The target is a protein from Bacteroidota containing an HPt domain, the small helical fold that relays phosphoryl groups in bacterial signalling. Its binding site lies across several helices, where hydrophobic side chains sit among charged and polar ones.

Target sequence: MSKTEPEFNHLPIGENTGKICDMSYIKESFGEKNNLIIEIIDTFISQVSEELLTINDAVEKIDFKTIRSTAHKMKTSVSIMGISSIKPILVEMEITGESDSDIKKLSELNHKLNSLCSQAIAEITAEKQNFC

The starting design is a 68-residue minibinder with two helices joined by an acidic loop.

Starting sequence: DLSKRISTIVTAFFDLLADLVDAAADEEGEDDDDDDDDDIDDDTIDKFIKAVFKLLKEIVDKLEEEEK

Predicted starting complex, target first:
């Protein structure tokens, strides 16, 4: 009989709760061009939302090829916006999709991906107001 | 009208950057017959992003100047 329970309450602050978007590079790159920054934000939200729909459908259909290609494209999308904390999940989805072996793992990763992307979109939407 | 042109350019640059990253990864892997190094590394992606951001800023600067 094993009764060990790890203390998990420490992890949420270090892993899941900090801000995941870093707009510093975009602000440094474009400075006072607020309208351009707004358009970049709007374009990112539109692209990521479409990519999420595609990869969600691919997971439901067990379409490993589409999972890999969409995860690969999403790495570029999140890199443009400086959202590096989502990249490890996308890298793991590509690797897992290539081995063609573990749709259950891909489904778990995709659930995390959707949660993090929703958080990133909410953070960026709030940041967008600073440029209005 | 300037705002619509900027929106179109930004959308095109997101698409272009994604296509460039994919093309670079495919061509590099094809040439050396490797498969594991197909994935373009983060440093190269960052270089593409910096170059595209610089070009995008210059194009928007010129468009704004022409509207004056």
């Amino acid at each position: 009989m094993s009764k060990t329970e790890p203390e998990f309450n420490h992890l949420p602050i270090g892993e899941n709760t900090g801000k995941i978007c870093d707009m510093s590079y975009i602000k440094e790159s474009f400075g006072e061009k607020n309208n351009l920054i707004i358009e970049i934000i709007d374009t990112f939200i539109s692209q990521v939302s479409e990519e999420l729909l595609t990869i969600n459908d691919a997971v439901e259909k067990i379409d490993f090829k589409t999972i890999r290609s969409t995860a690969h494209k999403m790495k570029t999308s999140v890199s443009i916006m400086g959202i590096s904390s989502i990249k490890p999940i996308l890298v793991e989805m590509e690797i897992t999709g290539e081995s063609d072996s573990d749709i259950k793992k891909l489904s778990e990763l995709n659930h995390k991906l959707n949660s993090l992307c929703s958080q990133a979109i909410a953070e960026i939407t709030a940041e967008k107001q600073n440029f209005c | 009208d300037l705002s619509k042109r900027i929106s179109t350019i930004v959308t095109a640059f997101f698409d272009l950057l994604a296509d460039l990253v994919d093309a670079a990864a495919d061509e590099e892997g094809e040439d050396d017959d490797d498969d594991d190094d197909d994935d373009i590394d983060d440093d190269t992606i960052d270089k593409f992003i910096k170059a595209v951001f610089k070009l995008l800023k210059e194009i928007v600067d010129k468009l704004e100047e022409e509207e004056k």

All structures and effects described here are computed, resting on a model's rating of the predicted interface rather than on measurement. Each mutant is made from the template, the best design so far, and compared with it.

The first mutant, D39Y in the binder's loop, scores level with the template. The aspartate forms a salt bridge with target K75 but also lies near the like-charged target E94, while tyrosine makes no lasting contact. Losing an attraction and a repulsion together may cancel out.

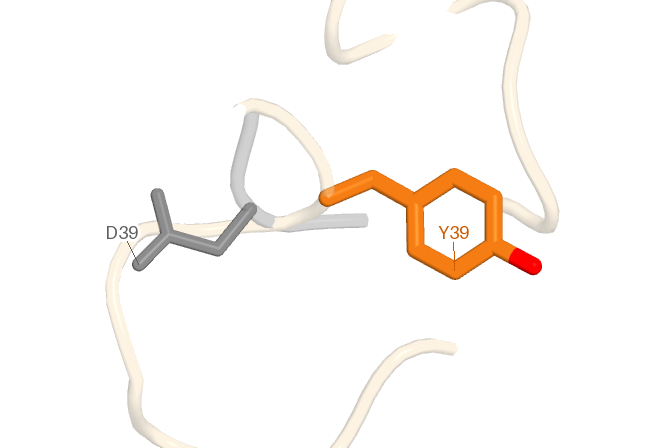
D39Y with the old binder laid onto the new pose and no target residue near enough to draw; close-ups show old side chains in gray, new ones in orange and target residues in blue. In every panel, a dashed line is a polar contact in that particular model; only those that persist from model to model count as bonds in the text.

A18F, in the first helix, is expected to enhance affinity. Alanine reaches only target K73, whereas phenylalanine also lies against Q47, T76 and S77. The ring probably fills unused space along the carbon portions of these polar side chains, outweighing a lost hydrogen bond between binder D22 and target H72. This mutant becomes the template.

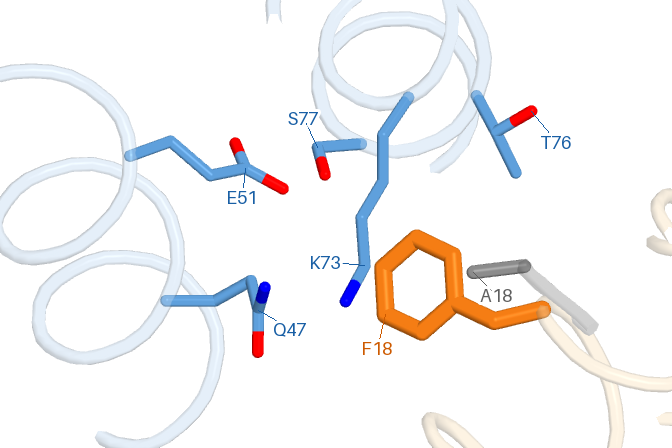
A18F with target Q47, E51, K73, T76 and S77.

F14V/E64L scores far below the template, and the model cannot place it reliably. Binder F14 had nestled among target I40, T43, F44 and I80, and E64, in the second helix, had paired with target K33. Valine is shorter and leucine uncharged, but their effects cannot be separated.

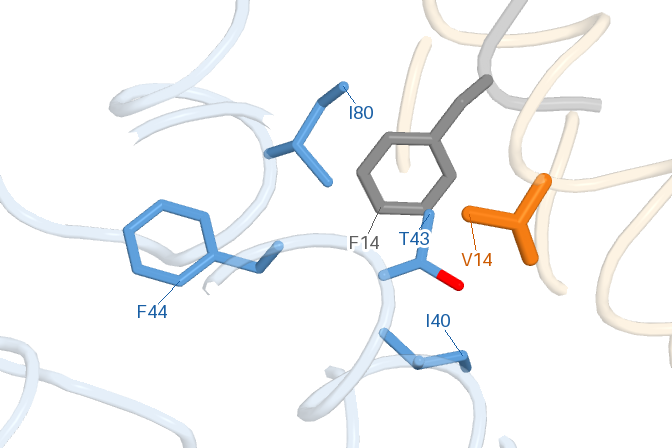
F14V with target I40, T43, F44 and I80.

I6Y/D42A/K50R/L56E is expected to be a much weaker binder, with no dependable binding mode. In the template, I6 contacts target L36 and E39, D42 grazes target K87, and K50 rests on target Y25. Binder L56 sits against target F30, L36 and I40, so a charge in that greasy patch is a plausible culprit, though unproven.

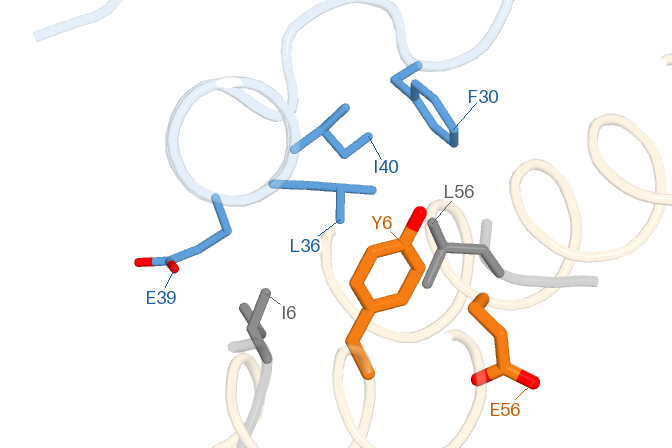
L56E and I6Y, laid onto the earlier design's pose, with target F30, L36, E39 and I40.

S3T leaves predicted affinity essentially unchanged. At this end of the first helix, serine and threonine both only brush target E39, so the added methyl group has little to act on.

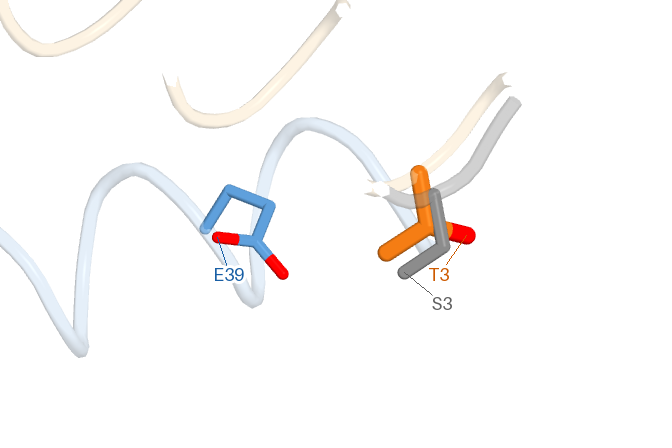
S3T with target E39.

S7R/I45R is expected to be a stronger binder. In the first helix, serine's hydrogen bond to target E39 gives way to arginine's salt bridges with target E39 and D42. In the second, I45 only skims target T76 and S79, while R45 lies along both and K75, and hydrogen-bonds to T76. Binder D39 also gains a salt bridge with K75. Together these contacts seem to outweigh the like charges of R45 and K75, and both edits are carried forward.

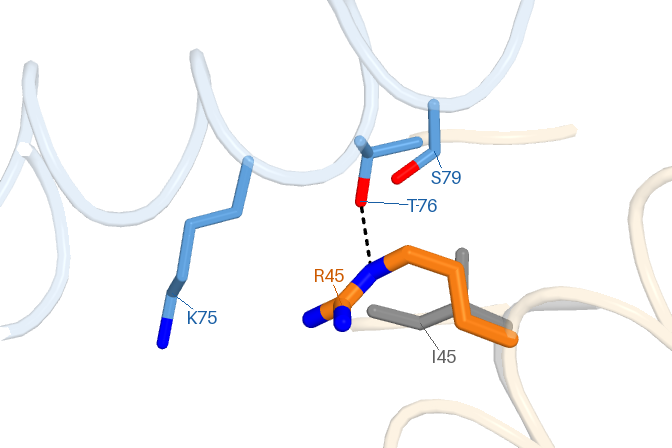
I45R with target K75, T76 and S79.

V10S, in the first helix, is expected to reduce affinity. Valine fits against target E39, I40 and T43, whereas serine offers only a hydrogen bond to T43. Binder F14 picks up target Q47, but R45 loses S79 and L56 loses F30. A new hydrogen bond apparently does not repay the lost nonpolar packing.

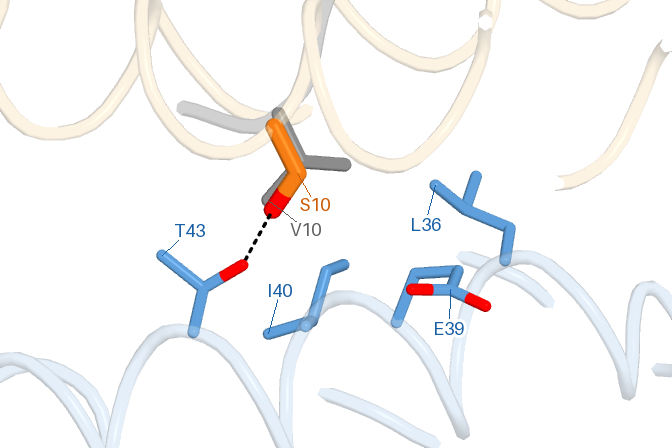
V10S with target L36, E39, I40 and T43.

With I49L, in the second helix, the design scores on a par with the template. Leucine keeps isoleucine's contact with target I80 and exchanges S79 for Y25, which looks like an even trade between similar hydrophobic residues.

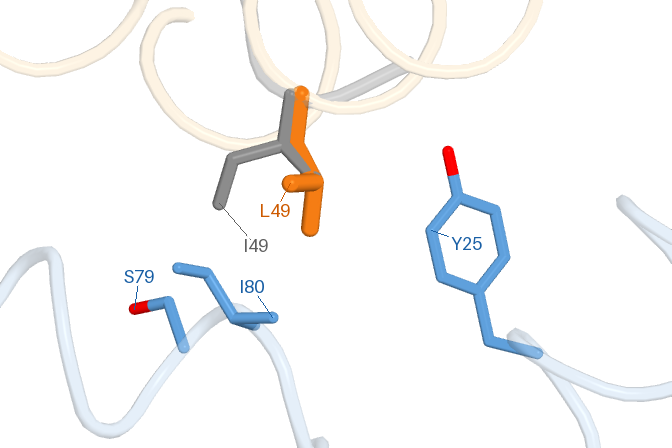
I49L with target Y25, S79 and I80.

S3T, applied to the current template, makes no appreciable predicted difference. Serine grazes target N35 and E39, and threonine only E39, contacts probably too faint to matter.

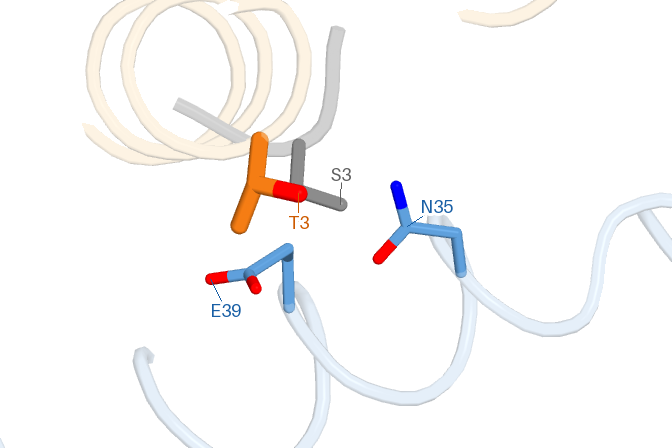
S3T with target N35 and E39.

K50R alone also scores about the same as the template. Lysine and arginine are both long and positive, and either can lie against the ring of target Y25.

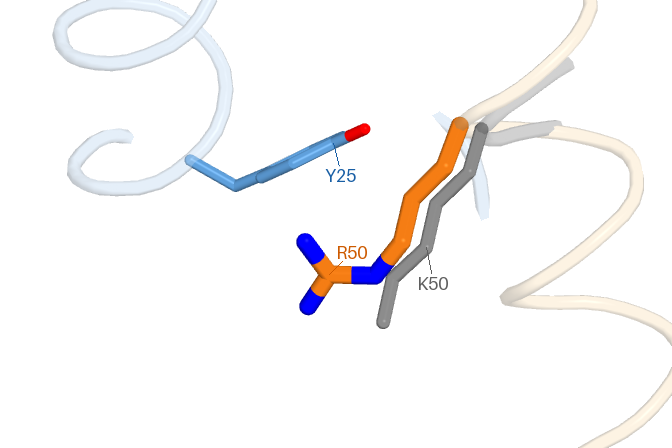
K50R with target Y25.

R7N/F14L/D22E/L56E is expected to reduce affinity sharply, and no trustworthy complex emerges. It removes the charge that pairs R7 with target E39 and D42, takes away the F14 ring, and lengthens D22, which hydrogen-bonds to target H72 in this template. It also puts an acid in place of L56, beside target F30, L36 and I40. Any of these could contribute.

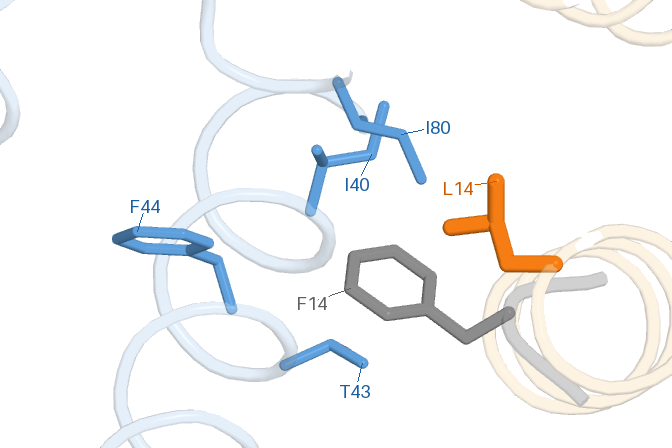
F14L with target I40, T43, F44 and I80.

S3A/V10S scores below the template. Alanine, like the serine before it, hardly reaches target E39. Position 10 again trades its packing for a hydrogen bond to target T43, and binder L56 again loses target F30, although R7, F14 and I49 gain contacts. Since V10S scores lower by itself, it is the likely cause.

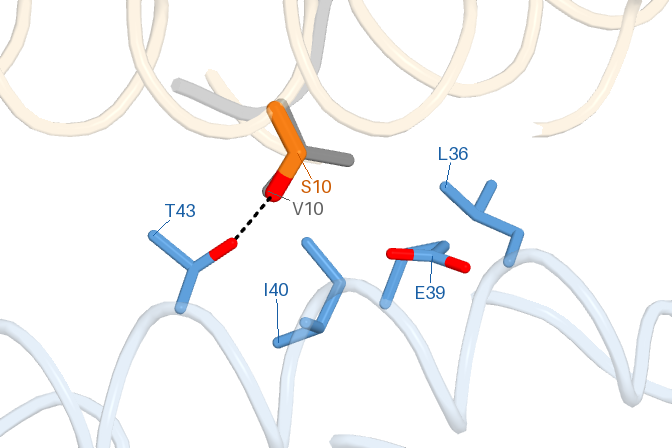
V10S with target L36, E39, I40 and T43.

A25D/D38G/K50R/I59E is expected to enhance affinity. Binder A25, in the first helix, has no stable partner, but aspartate there hydrogen-bonds to target H72, as binder D39 now does too. Positions 38 and 59 stay clear of the target, R50 keeps lysine's contact with target Y25, and R45 loses target S79. K50R is neutral alone, so the bonds to H72 are an appealing explanation, but no mutant isolates them. All four edits enter the template.

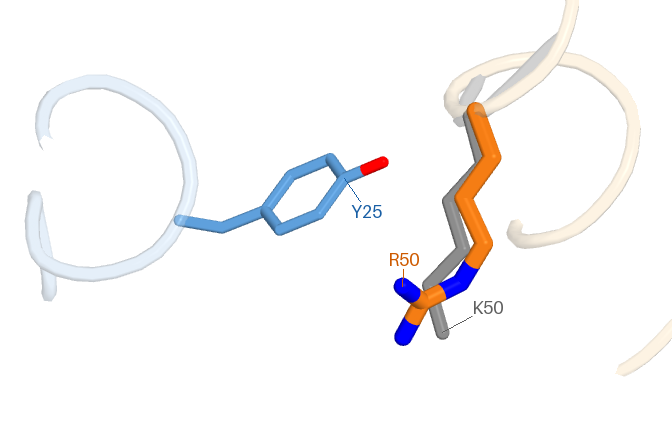
K50R with target Y25.

S3T/D41S is expected to bind about as well as the template. Position 3 still only brushes target E39, and loop position 41 has no consistent partner as either aspartate or serine.

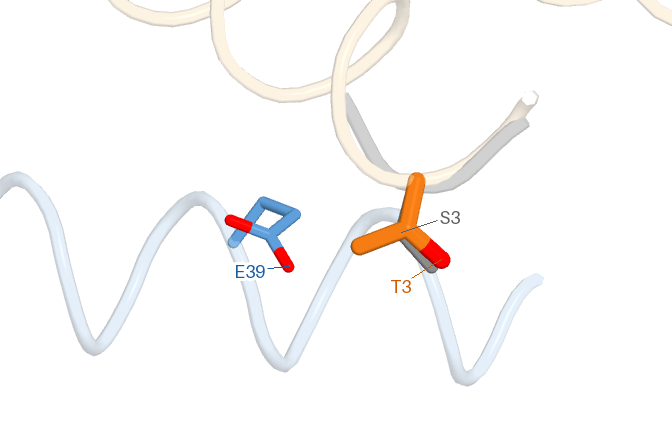
S3T with target E39.

L17W/R45Y/F53W/L56I scores far below the template and cannot be positioned with confidence. Binder L17 had contacted target T76 and I80, and R45 had hydrogen-bonded to T76. In the second helix, F53 had fitted among target Y25, I26, F30 and I80, with L56 on F30, L36 and I40. Three of these edits remain hydrophobic, so crowding or altered shape may be responsible, as may the loss of arginine.

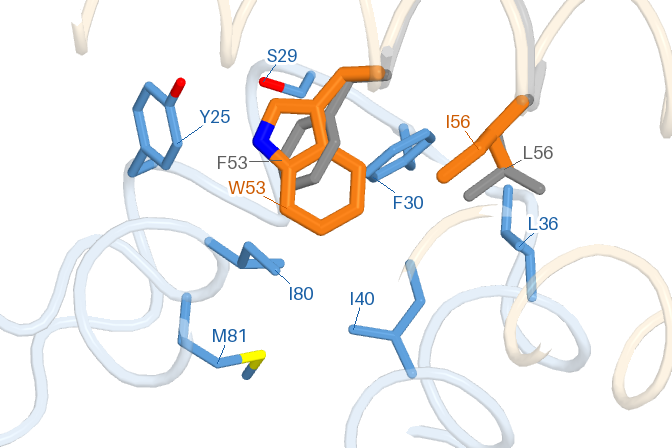
F53W and L56I with target Y25, S29, F30, L36, I40, I80 and M81.

For I6K/I49L/L56F/D61N, the prediction is a much weaker binder with no settled pose. Lysine replaces an isoleucine lying on target L36 and E39, phenylalanine enlarges position 56, and asparagine removes the charge that pairs D61 with target K33. I49L, beside target S79, is neutral in an earlier template, which points toward the other edits.

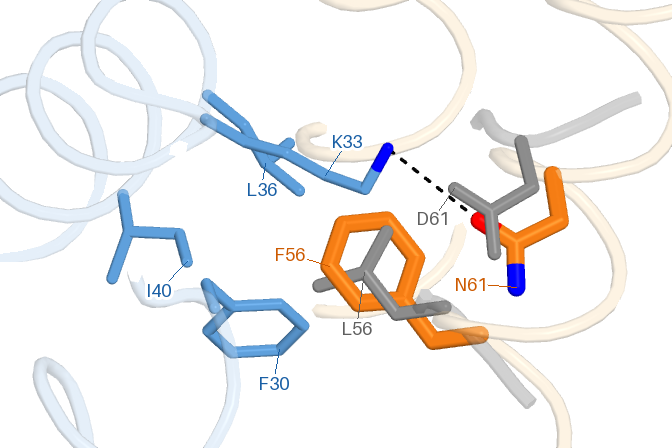
L56F and D61N with target F30, K33, L36 and I40.

F14S/R50V is expected to reduce affinity. Of phenylalanine's partners, target I40, T43, F44 and I80, serine keeps only F44, and valine scarcely reaches target Y25, on which arginine rested. Binder I49 gains target I80, while binder D42 loses a salt bridge to target K87. Lost packing at either edited position could explain the drop. A pose survives even with serine at 14, so a smaller residue there need not undo the complex.

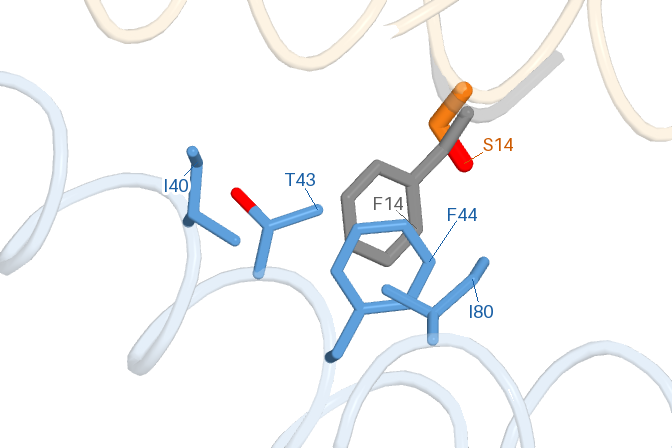
F14S with target I40, T43, F44 and I80.

D37P scores much like the template. Neither residue at this loop position holds on to the target, and the loss of binder D39's hydrogen bond to target H72 has no evident cost.

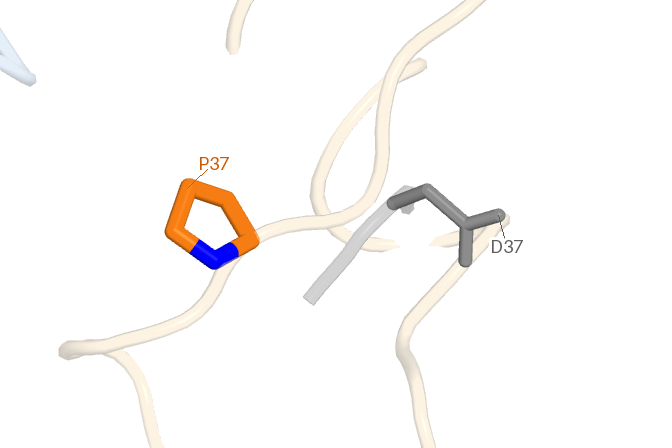
D37P with the old binder laid onto the new pose and no target residue near enough to draw.

R7F/V10L/D36Y/F53N is expected to be a far weaker binder, and its placement is uncertain. It removes R7's salt bridge to target E39, enlarges V10 beside target I40 and T43, and swaps the F53 ring for a small polar group next to target F30 and I80. Loop residue D36 had no regular partner, so the other edits are likelier causes.

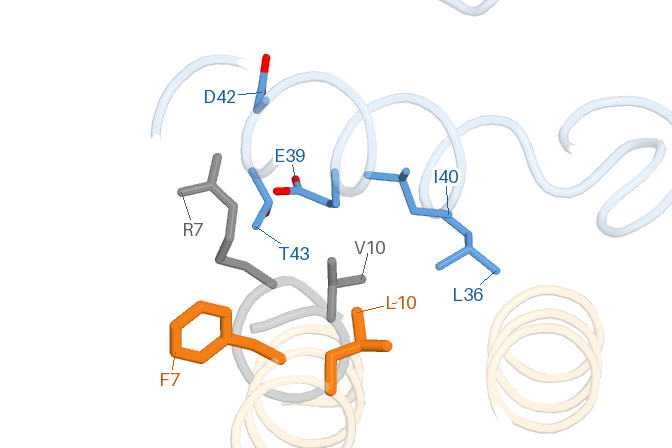
V10L and R7F, laid onto the earlier design's pose, with target L36, E39, I40, D42 and T43.

The best design overall carries S7R/A18F/A25D/D38G/I45R/K50R/I59E. It scores far above the starting design, and its interface is predicted with confidence.

Final sequence: DLSKRIRTIVTAFFDLLFDLVDAADDEEGEDDDDDDDGDIDDDTRDKFIRAVFKLLKEEVDKLEEEEK

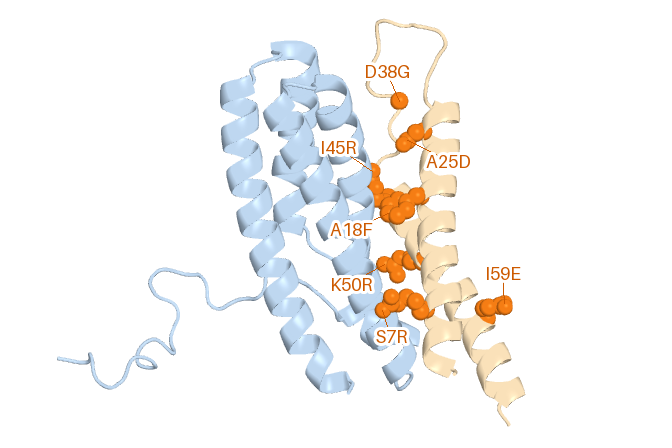
The final complex, with the target pale blue, the binder pale orange and side chains that differ from the start as orange spheres.

The predictions favor a binder that covers the target's F30, L36, I40, F44 and I80 with well-fitted hydrophobic side chains. The first helix supplies I6, V10, F14 and L17, and the second supplies F53, L56 and V60. Single edits give the clearest support to valine over serine at binder position 10, and to phenylalanine over alanine at 18, facing target Q47, K73, T76 and S77.

Around this core, the favored design uses polar partners: R7 against target E39, R45 on T76, D25 and D39 at H72, and D61 and E64 against K33. Their individual worth is less certain. Binder positions 3, 37 and 41 tolerate the edits tried, position 49 accepts isoleucine or leucine, and position 50 accepts lysine or arginine.

The predictions argue against trading core packing for a small polar residue. They also suggest keeping F14, F53 and L56, since every mutant altering them scores lower, although always alongside other edits.